Scientist: The target is the bacterial UPF0102 protein CLV39_0267, and the binder is a nanobody. Residues are numbered sequentially along each chain.

Target sequence: MNKRHIGKEKENIAKEYLKNKGYQILATNFYSKFGEIDIIAKDKNTLVFIEVRSKSYEAFGLPEETIDKPKIQKIIKTAQLFIEKENIDYDEIRFDVISILNDKINHIESAFEV

Starting nanobody, our first parent sequence: EVQLVESGGGLVRAGGSLRLSCAASLRTDNLLIQRLGWFRQDPGKEREFVAAIRFVTGPTSYPDSVKGRFTISKDNARNAVYLQMNNLKPEDTAVYYCAVERFRTRGSRRLFYWGQGTQVTVSS

Predicted starting complex, target first:
Amino acid sequence: MNKRHIGKEKENIAKEYLKNKGYQILATNFYSKFGEIDIIAKDKNTLVFIEVRSKSYEAFGLPEETIDKPKIQKIIKTAQLFIEKENIDYDEIRFDVISILNDKINHIESAFEV
Amino acid sequence: EVQLVESGGGLVRAGGSLRLSCAASLRTDNLLIQRLGWFRQDPGKEREFVAAIRFVTGPTSYPDSVKGRFTISKDNARNAVYLQMNNLKPEDTAVYYCAVERFRTRGSRRLFYWGQGTQVTVSS
Repeated sequence: MNKRHIGKEKENIAKEYLKNKGYQILATNFYSKFGEIDIIAKDKNTLVFIEVRSKSYEAFGLPEETIDKPKIQKIIKTAQLFIEKENIDYDEIRFDVISILNDKINHIESAFEV
Repeated sequence: EVQLVESGGGLVRAGGSLRLSCAASLRTDNLLIQRLGWFRQDPGKEREFVAAIRFVTGPTSYPDSVKGRFTISKDNARNAVYLQMNNLKPEDTAVYYCAVERFRTRGSRRLFYWGQGTQVTVSS
């Protein structure tokens, strides 16, 4: 609903940011029976699964931000489904968060340890 | 860390059945496990792949030597994996190891975890 529309706008901003950094976008809004992933991209030989979210002024750039455990589990299950369905060549995987305030981006690589 | 404890091994006559169990003592999550599996090894030989199951989606795989006789399954609620072994043959005699394969990530120290092994002996 409102979260979906806001996420789509921020997702487009994140997608263009990633393209400018040289990432190859493989999918957006990848849905599965387990959950969804906002952006799937390749950074050289690393397959990257990206969660995009909006931040308030108070929270933007703060390192203590966490993704709750149920959300992490859904992202990981959906990522494994993508890998098993798609014949993608990669050396390793990574889970990133892109936080956005207006047009300003905070890109956190390896945002949760796995 | 991941700790794996196998059980269910023993002595059985050819044609018999055994069910191996592997209890996994995992941290609070198993989020990056790619596959669970079983391997076996005779003394002085290389470890042989026996069965695997993909952690999330569930497809299984087996070498021809055990296909149709062995079945791997998992129980996520118990953090356990099982190997049902039917129509056992003397050549199935080995130490059986439970294994966990993780995804490779930046800074990964270990991709594979192994149990202590459980002896299976199939007599004629």

Colleague: The structures and every binding effect we discuss come from a structure prediction model, not from a laboratory test.

Scientist: If you tried L32V/R54Y/R104N in the binder, one change in each CDR loop, what outcome for binding would you anticipate?

Colleague: A decline, by prediction. In the parent sequence, the binder's Leu32 (CDR1) rests against the target's Ile76 and Phe95. Arg54 (CDR2) lies on Glu84, and Arg104 (CDR3) sits against Glu92 while pairing backbone to backbone with Ile93. The variant has no reliably modelled pose, so its new contacts can't be read. One plausible reason is that Tyr54 and Asn104 each give up a positive charge beside a target acid. The parent sequence stays.

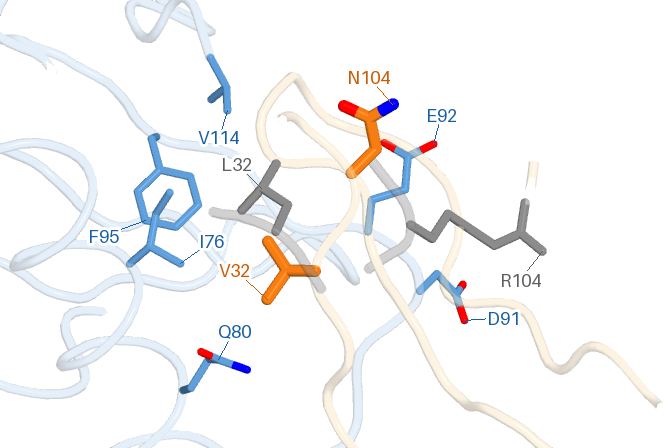
Close-up of L32V and R104N near the target's Ile76, Gln80, Asp91, Glu92, Phe95 and Val114, with old side chains gray, new ones orange and target residues blue. Here and below, any dashes link polar atoms that lie close in one sampled model; the text goes by what most predictions agree on, which may be fewer bonds.

Scientist: Would you be able to tell me whether V56S/P59S/F103Q damages the interface?

Colleague: Yes, binding is predicted to suffer, and by a large margin. Val56 in CDR2 touches Phe34 and Gln80 of the target, while Phe103 in CDR3 covers Gln80, Ile83 and Ile93. Pro59 has no lasting contact to lose. Again the model offers no dependable placement for the variant. Polar serine and glutamine probably suit the greasy parts of those surfaces poorly, though the three changes can't be separated. We keep the parent sequence.

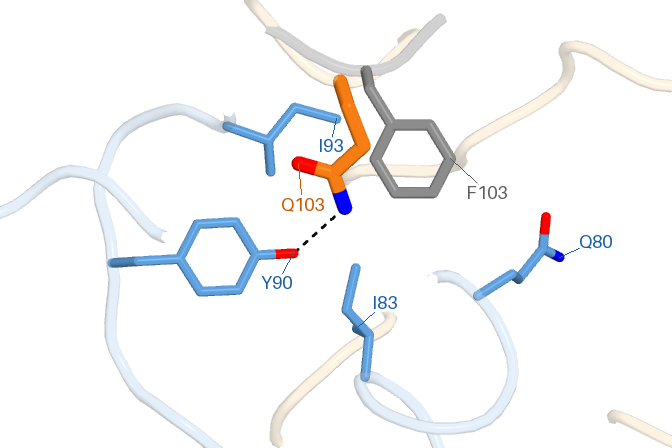
Close-up of F103Q with the target's Gln80, Ile83, Tyr90 and Ile93.

Scientist: Does the L32Y/R54N/V56F/F103Y variant weaken or strengthen the association with the target?

Colleague: It is predicted to weaken it greatly. The changes fall on the same contacts: Leu32 on Ile76 and Phe95, Arg54 on Glu84, Val56 on Phe34 and Gln80, and Phe103 on Gln80, Ile83 and Ile93. None of the replacements can be placed with confidence. Asn54 has no charge to offer Glu84, which may contribute, but the contacts don't show which of the four matters most. The parent sequence is unchanged.

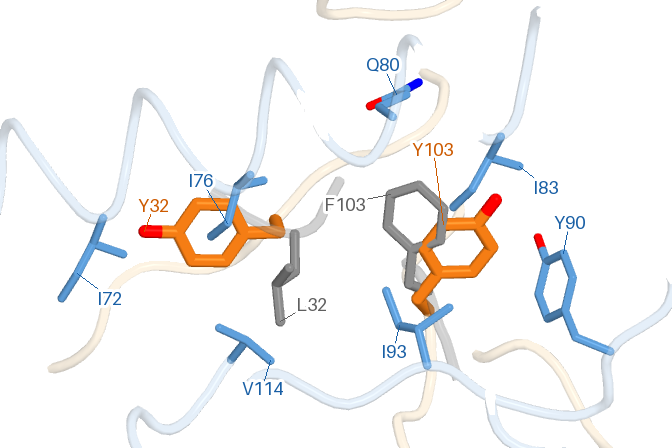
Close-up of F103Y and L32Y, laid onto the earlier design's pose, with the target's Ile72, Ile76, Gln80, Ile83, Tyr90, Ile93 and Val114.

Scientist: What would you expect from L32V/R54H/V56I/T105P? That keeps 32 and 56 aliphatic.

Colleague: A large decline, according to the predictions. Besides the contacts of Leu32, Arg54 and Val56, this variant disturbs Thr105 in CDR3, which rests on Val114, the target's last residue. No trustworthy pose emerges. Histidine is mostly uncharged at neutral pH, so it is probably a weaker partner for Glu84 than arginine. That is only one candidate among four changes, and none is carried forward.

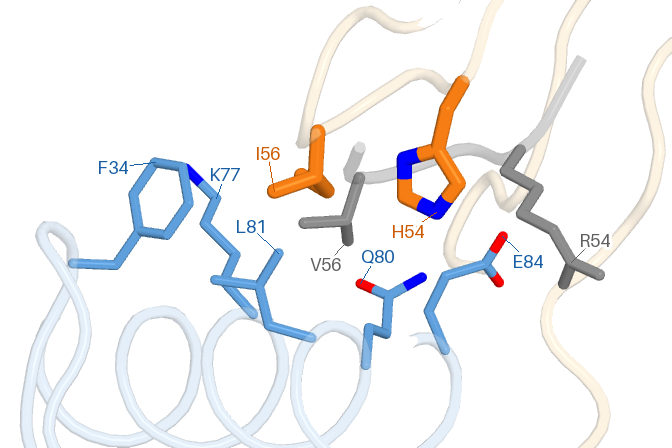
Close-up of V56I and R54H with the target's Phe34, Lys77, Gln80, Leu81 and Glu84.

Scientist: Does L31Y/I33F/V56S/T57P harm the interface, with two changes in CDR1 and two in CDR2?

Colleague: Yes, severely, if the prediction holds. Leu31 and Ile33 make only light contact, with Ile76 and Gln80 respectively. The CDR2 pair does more: Val56 sits on Phe34 and Gln80, and Thr57 rests on Leu81 and Glu84 and hydrogen-bonds to Glu84. The variant's own pose is too uncertain to interpret. Proline has no hydroxyl to replace threonine's, which may be part of the loss. The parent sequence remains as it was.

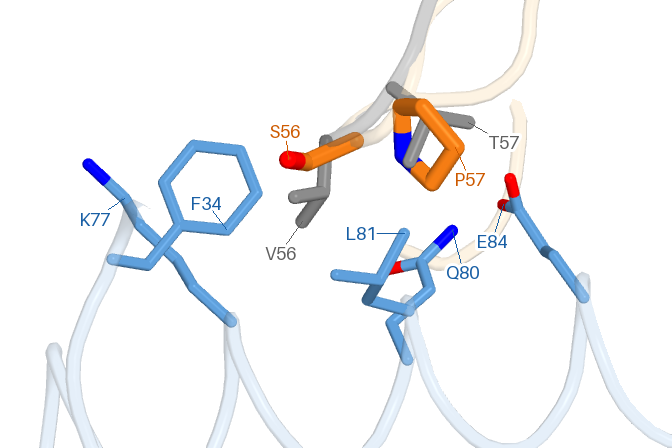
Close-up of V56S and T57P, laid onto the earlier design's pose, with the target's Phe34, Lys77, Gln80, Leu81 and Glu84.

Scientist: And R54D/V56P/T57I/T105D: weaker or stronger?

Colleague: Much weaker, as modelled. Arg54 and Thr57 both meet Glu84 in the parent sequence, Val56 covers Phe34 and Gln80, and Thr105 touches Val114. The variant yields no pose worth reading. Asp54 would put a negative charge where the target already has one, so repulsion from Glu84 is a likely factor, though not an isolated one. We return to the parent sequence.

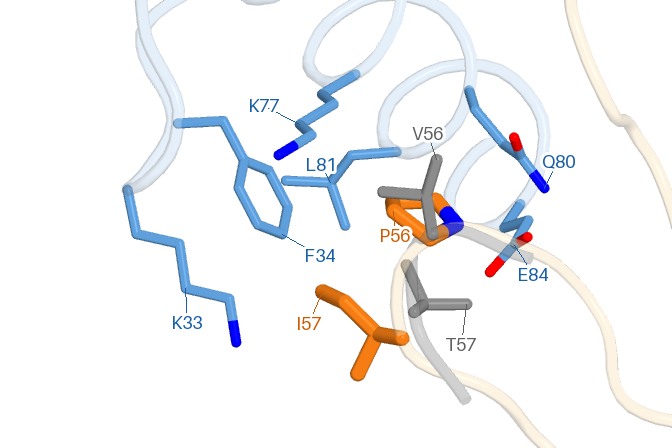
Close-up of V56P and T57I, laid onto the earlier design's pose, with the target's Lys33, Phe34, Lys77, Gln80, Leu81 and Glu84.

Scientist: If you tried Q34L/F103V, one change in CDR1 and one in CDR3, what would you anticipate?

Colleague: An improvement, by prediction. Gln34 only grazed Gln80, whereas Leu34 rests on Ile83. Val103 keeps Ile93 but gives up Gln80 and Ile83. Nearby, the binder's Asn30 gains hydrogen bonds to Gln73 and to the backbone of Glu113, plus contact with Val114. In exchange, Leu32 loses Phe95 and Arg104 loses its backbone pairing with Ile93. Leucine's nonpolar side chain probably suits Ile83 better than glutamine does, but the two changes came together. Both enter the parent sequence.

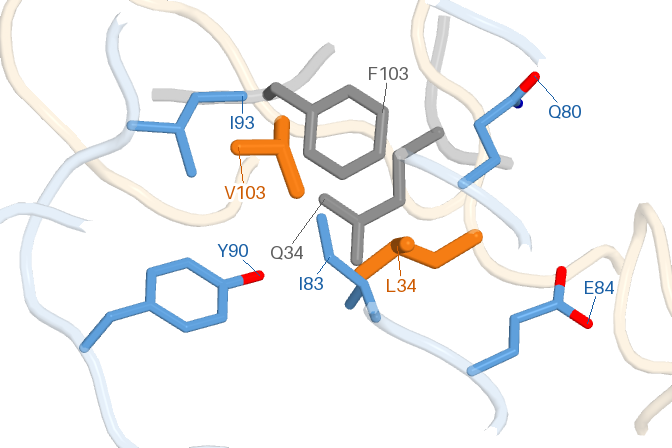
Close-up of F103V and Q34L with the target's Gln80, Ile83, Glu84, Tyr90 and Ile93.

Scientist: Now F55Y/R109G/R110K on that new parent sequence. Is the interface damaged?

Colleague: No, binding is predicted to benefit, and the contacts don't explain why. Phe55 in CDR2 had a backbone hydrogen bond to Glu84, while Tyr55 only brushes Gln80 and Glu84. In CDR3, Arg109 had a salt bridge with Asp91, a side-chain hydrogen bond to the backbone of Tyr90 and contact with both residues. Gly109 keeps just a light touch on Asp91. Lys110 adds a faint one on Tyr90. On paper that is a net loss, so I'd leave the cause open. All three changes are carried forward.

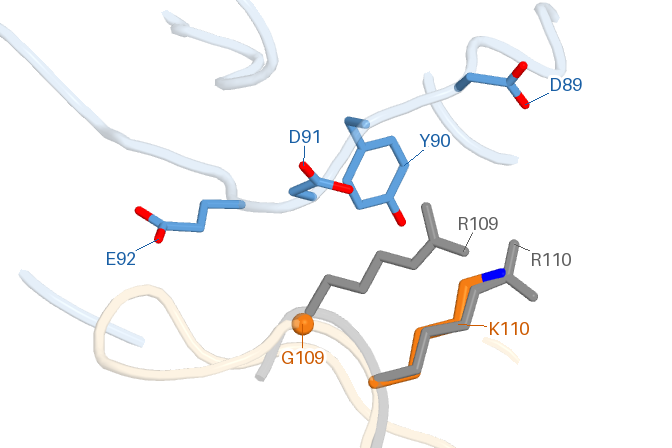
Close-up of R109G and R110K with the target's Asp89, Tyr90, Asp91 and Glu92.

Scientist: Does D29S/L31S/L32G, all in CDR1, weaken or strengthen the association?

Colleague: It is expected to weaken it greatly. Leu32 now lies across Ile76, Gln80 and Ile83, while Gly32 merely grazes Ile76, Gln80 and Val114. Asp29 loses its backbone hydrogen bond to Gln73, and Ser31 swaps a light touch on Ile76 for one on Val114. Asn30 also loses Ile76, Val114 and its bond to the backbone of Glu113. Arg104 regains Glu92 and its pairing with Ile93, but that doesn't compensate. Glycine has no side chain to cover the nonpolar patch, a likely part of the problem. The parent sequence holds.

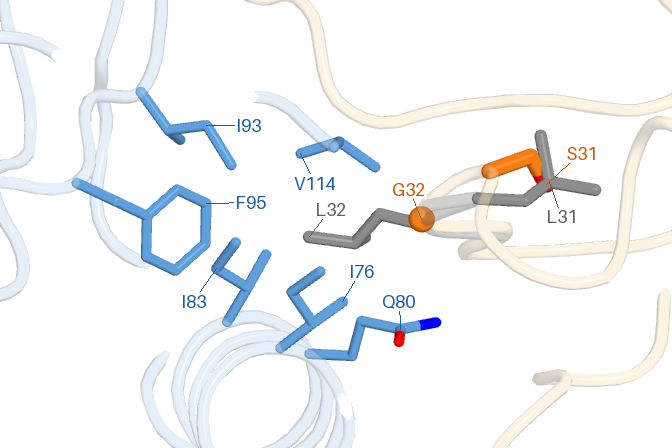
Close-up of L32G and L31S with the target's Ile76, Gln80, Ile83, Ile93, Phe95 and Val114.

Scientist: What about Y55T/T57S/R102I/T105I, split between CDR2 and CDR3?

Colleague: A large decline is predicted. CDR2 copes: Thr55 gains a backbone hydrogen bond to Glu84, and Ser57 keeps both of Thr57's hydrogen bonds there, losing only some contact. In CDR3, Thr105 touches Ile93, Phe95, Glu113 and Val114, and bonds to Val114 through both backbone and side chain. Ile105 keeps only the contacts with Phe95 and Val114. Ile102 loses a faint touch on Val114, and CDR1 loses its bonds to Gln73. Isoleucine's side chain cannot hydrogen-bond, which probably counts against it. Nothing is carried forward.

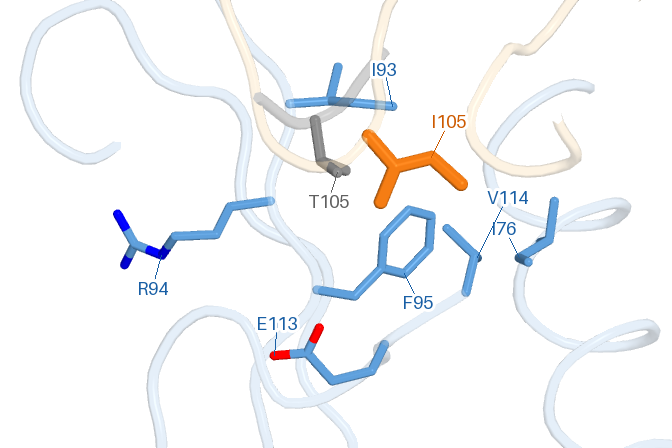
Close-up of T105I with the target's Ile76, Ile93, Arg94, Phe95, Glu113 and Val114.

Scientist: Would N30Q/V103F/T105K/R106N hurt this interface?

Colleague: Yes, badly, in the model's view. Asn30 hydrogen-bonds to Gln73 and to the backbone of Glu113, and rests on Ile76 and Val114. Thr105 holds the target's tail as before, Val103 covers Ile93, and Arg106 brushes Glu113. With the changes, no pose can be trusted. Glutamine keeps asparagine's amide but is longer, so it may not fit the same place. The other three changes could matter just as much. The parent sequence stands.

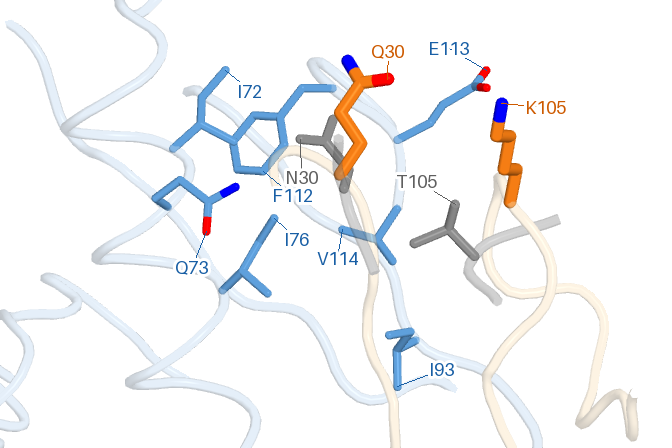
Close-up of T105K and N30Q with the target's Ile72, Gln73, Ile76, Ile93, Phe112, Glu113 and Val114.

Scientist: Does N30G/L32I/V56L/T105I do better or worse than the parent sequence?

Colleague: Far worse, by prediction. Asn30 and Thr105 both hydrogen-bond through their side chains, and neither glycine nor isoleucine can do that, which likely contributes. Leu32 covers Ile76, Gln80 and Ile83. Val56 rests on Phe34, Gln80 and Glu84, with a backbone hydrogen bond to Glu84. Their replacements are still nonpolar, so they are less obvious suspects, but without a dependable pose they can't be cleared. We stay with the parent sequence.

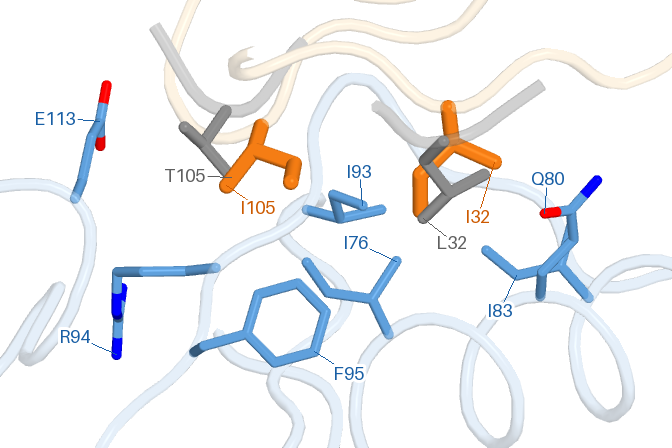
Close-up of T105I and L32I with the target's Ile76, Gln80, Ile83, Ile93, Arg94, Phe95 and Glu113.

Scientist: If you tried L31I/V103L/G107P/K110L, what would you anticipate?

Colleague: Essentially no change, by prediction. Leu103 keeps Ile93 and adds Tyr90, and Ile31 touches Gln80 lightly as well as Ile76. Against that, Pro107 and Leu110 lose faint contacts with Glu92 and Tyr90, and Thr105 lets go of Glu113, while Ser108 picks up Glu92. The small gains and losses may simply offset each other. With no predicted advantage, the variant is not adopted.

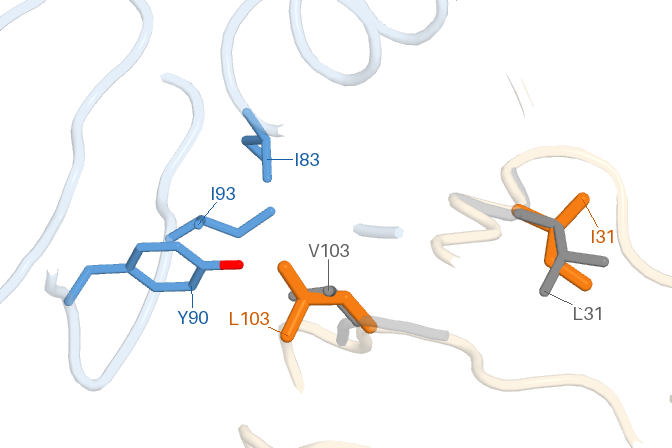
Close-up of V103L and L31I with the target's Ile83, Tyr90 and Ile93.

Scientist: Can you tell whether L32I/S108P damages the interface? It is a smaller test of isoleucine at 32.

Colleague: Binding is predicted to suffer, plainly but not drastically. Ile32 keeps Ile76 and Gln80, and trades Ile83 for Phe95 and Val114. Pro108 grazes Asp91 just as Ser108 did. Elsewhere, Thr105 loses its contact with Val114. That is a modest difference, and the contacts don't really account for the result. Leu32 and Ser108 both remain.

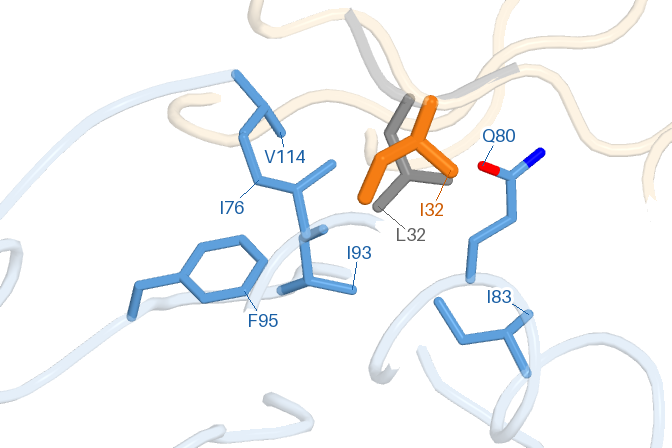
Close-up of L32I with the target's Ile76, Gln80, Ile83, Ile93, Phe95 and Val114.

Scientist: Does D29R/L32F/V56N/G109S weaken or strengthen binding?

Colleague: It is predicted to weaken it, and the modelled pose shifts. Phe32 reaches widely, over Ile76, Ala79, Gln80, Ile83, Ile93, Phe95 and Val114. Arg54 gains salt bridges with Asp89 and Asp91. But Asn56 leaves Phe34 and Gln80 to rest on Ile83 and hydrogen-bond to the backbones of Ile83 and Ile88. Backbone hydrogen bonds from positions 29, 33 and 57 disappear, and Ser109 loses Asp91. Polar asparagine is probably a poor match for Phe34. More contact at one residue doesn't rescue the whole, and the parent sequence is kept.

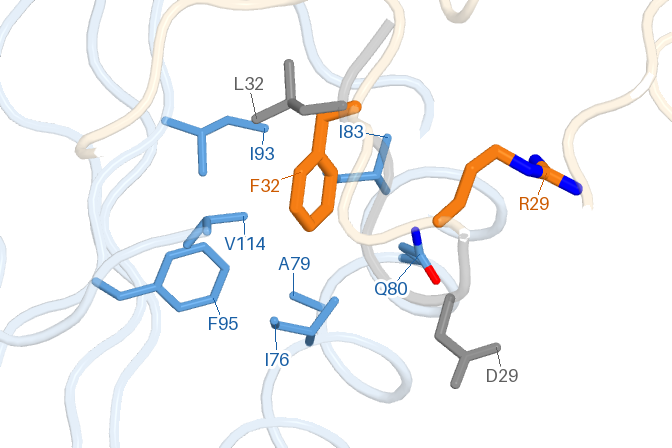
Close-up of L32F and D29R, with the old binder laid onto the new pose, and the target's Ile76, Ala79, Gln80, Ile83, Ile93, Phe95 and Val114.

Scientist: And I33T/Y55T/T57Y/T105R?

Colleague: A large decline, as computed. Ile33 makes a backbone hydrogen bond to Gln80, and Tyr55 only brushes Gln80 and Glu84. Thr57 hydrogen-bonds to Glu84 through both backbone and side chain, and Thr105 grips the target's tail. The variant's pose is too uncertain to compare. Tyrosine is much larger than threonine, so crowding at 57 is possible, though Arg105 is an equally fair suspect. The parent sequence is untouched.

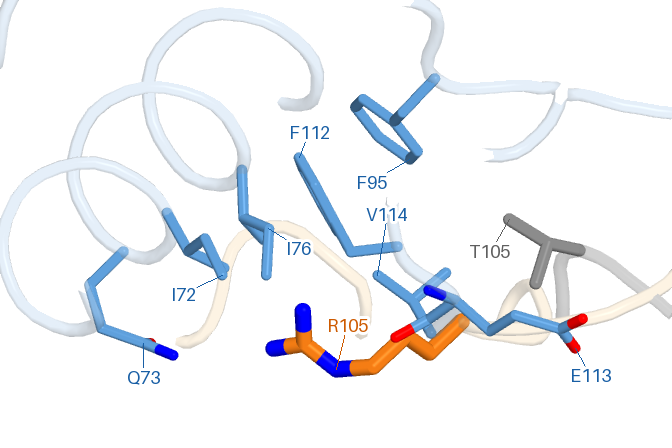
Close-up of T105R, laid onto the earlier design's pose, with the target's Ile72, Gln73, Ile76, Phe95, Phe112, Glu113 and Val114.

Scientist: R54K/Y55T/V56L/T57S rewrites four neighbors in CDR2. Does it damage the interface?

Colleague: No, it is predicted to improve binding. Arg54 had come to only graze Glu84, whereas Lys54 rests on it and its side chain hydrogen-bonds to Glu84's backbone. Thr55 gains a backbone hydrogen bond to Glu84. Leu56 keeps Phe34, Gln80 and its own backbone bond to Glu84, and adds Lys77. Ser57 keeps both hydrogen bonds to Glu84. The costs are Asp29's bond to Gln73 and Thr105's contact with Val114. Leucine's extra length probably helps it cover more surface, but credit belongs to the group, since Thr55, Leu56 and Ser57 each appeared earlier in a variant that declined. All four join the parent sequence.

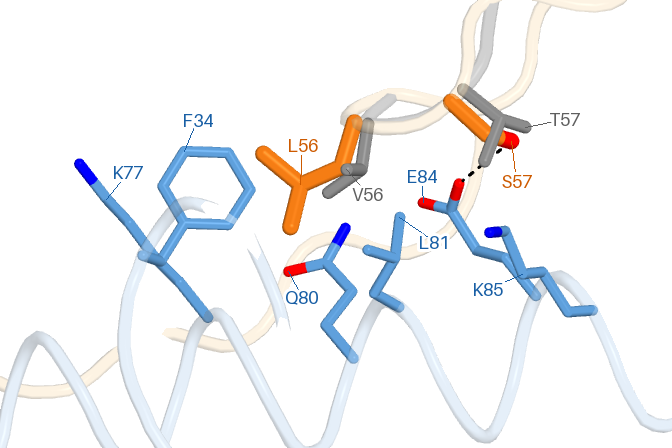
Close-up of V56L and T57S with the target's Phe34, Lys77, Gln80, Leu81, Glu84 and Lys85.

Scientist: Does G58F/G109S weaken or strengthen that?

Colleague: It weakens it, according to the prediction. Phe58 in CDR2 only skims Glu84, exactly as Gly58 did. In CDR3, Gly109 pairs backbone to backbone with Asp91. Ser109 instead hydrogen-bonds to Asp91's backbone through its side chain and rests on Glu92. A large aromatic ring whose only neighbor is a charged residue probably gains little, but the two changes can't be separated. Both glycines stay.

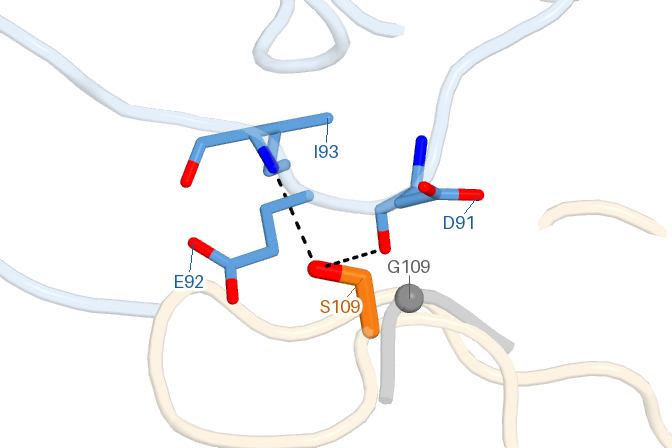
Close-up of G109S with the target's Asp91, Glu92 and Ile93.

Scientist: What outcome would you anticipate for L32I/V103Y/T105R/G107N?

Colleague: A decline, by prediction. Tyr103 looks good alone: it keeps Tyr90 and Ile93, adds Glu92 and Val114, and hydrogen-bonds to Ile93's backbone. Ile32 keeps Ile76 and Gln80 and adds Val114. Arg105, however, gains a salt bridge with Glu113 but loses Ile93, Phe95 and the bonds to Val114. Leu34 also loses Ile83, Gly109 its pairing with Asp91, and Asn107 its faint contacts. Arginine's charge suits Glu113 but probably not the nonpolar Ile93 and Phe95. The parent sequence is retained.

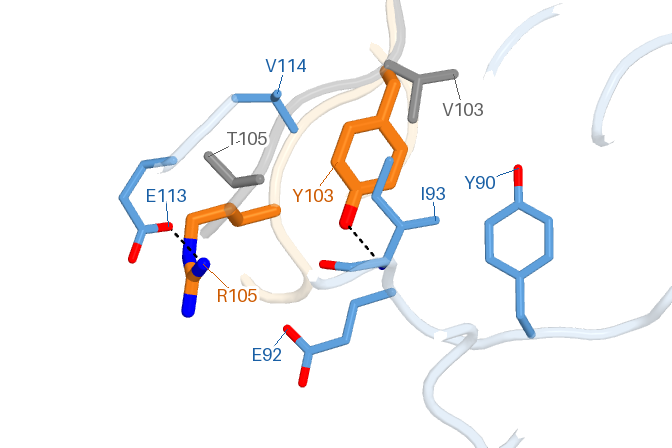
Close-up of T105R and V103Y, with the old binder laid onto the new pose, and the target's Tyr90, Glu92, Ile93, Glu113 and Val114.

Scientist: So which sequence is the overall best?

Colleague: The one that took on R54K/Y55T/V56L/T57S, after Q34L/F103V and F55Y/R109G/R110K. It is predicted to bind far better than the starting nanobody, with moderate confidence in the modelled interface.

Final sequence: EVQLVESGGGLVRAGGSLRLSCAASLRTDNLLILRLGWFRQDPGKEREFVAAIKTLSGPTSYPDSVKGRFTISKDNARNAVYLQMNNLKPEDTAVYYCAVERVRTRGSGKLFYWGQGTQVTVSS

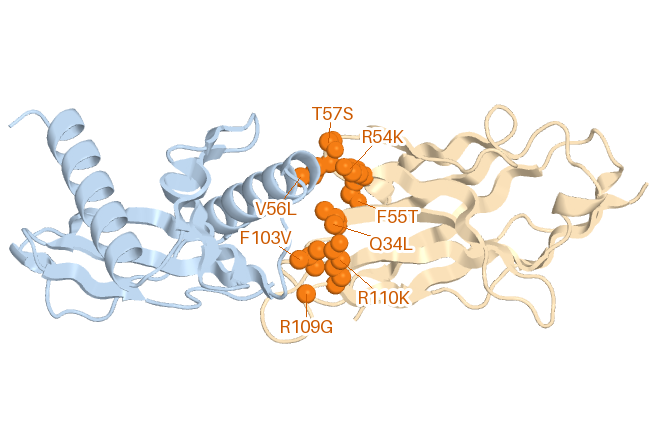
The whole final complex, with the target pale blue, the binder pale orange and the side chains that differ from the start shown as orange spheres.

Scientist: What does this target want from a binder, then?

Colleague: The predictions favor three contact regions. CDR2 works around Glu84 at the end of a target helix. Position 54 favors a positive charge, arginine or better lysine; tyrosine, asparagine, histidine and aspartate all appear in declining variants. Position 56 favors a nonpolar side chain, with leucine in the best design, and serine, asparagine and proline are best avoided. Position 57 favors a small hydroxyl residue, threonine or serine. Position 55 seems to contribute mainly through its backbone.

CDR1 covers the helix's nonpolar face. Leu32 rests on Ile76 and Gln80, and every replacement tried there, whether smaller, larger or just reshaped, came with a decline. Leu34 suits Ile83, and Asn30 is worth keeping for its hydrogen bonds to Gln73 and Glu113.

CDR3 follows the strand and the tail. Position 103 favors a modest aliphatic, valine or leucine, over Ile93. Thr105 combines a small side chain with hydrogen bonding, and proline, aspartate, isoleucine, lysine and arginine all accompanied declines. Gly109 pairs with Asp91, and serine there fared worse twice.

The doubt is that every variant carried several changes, so no position has been tested alone. The broad pattern is safer than any single cause: nonpolar side chains over the helix face, positive charge near Glu84, small hydrogen-bonding residues where the backbones meet, and no added bulk or charge where the fit is already close.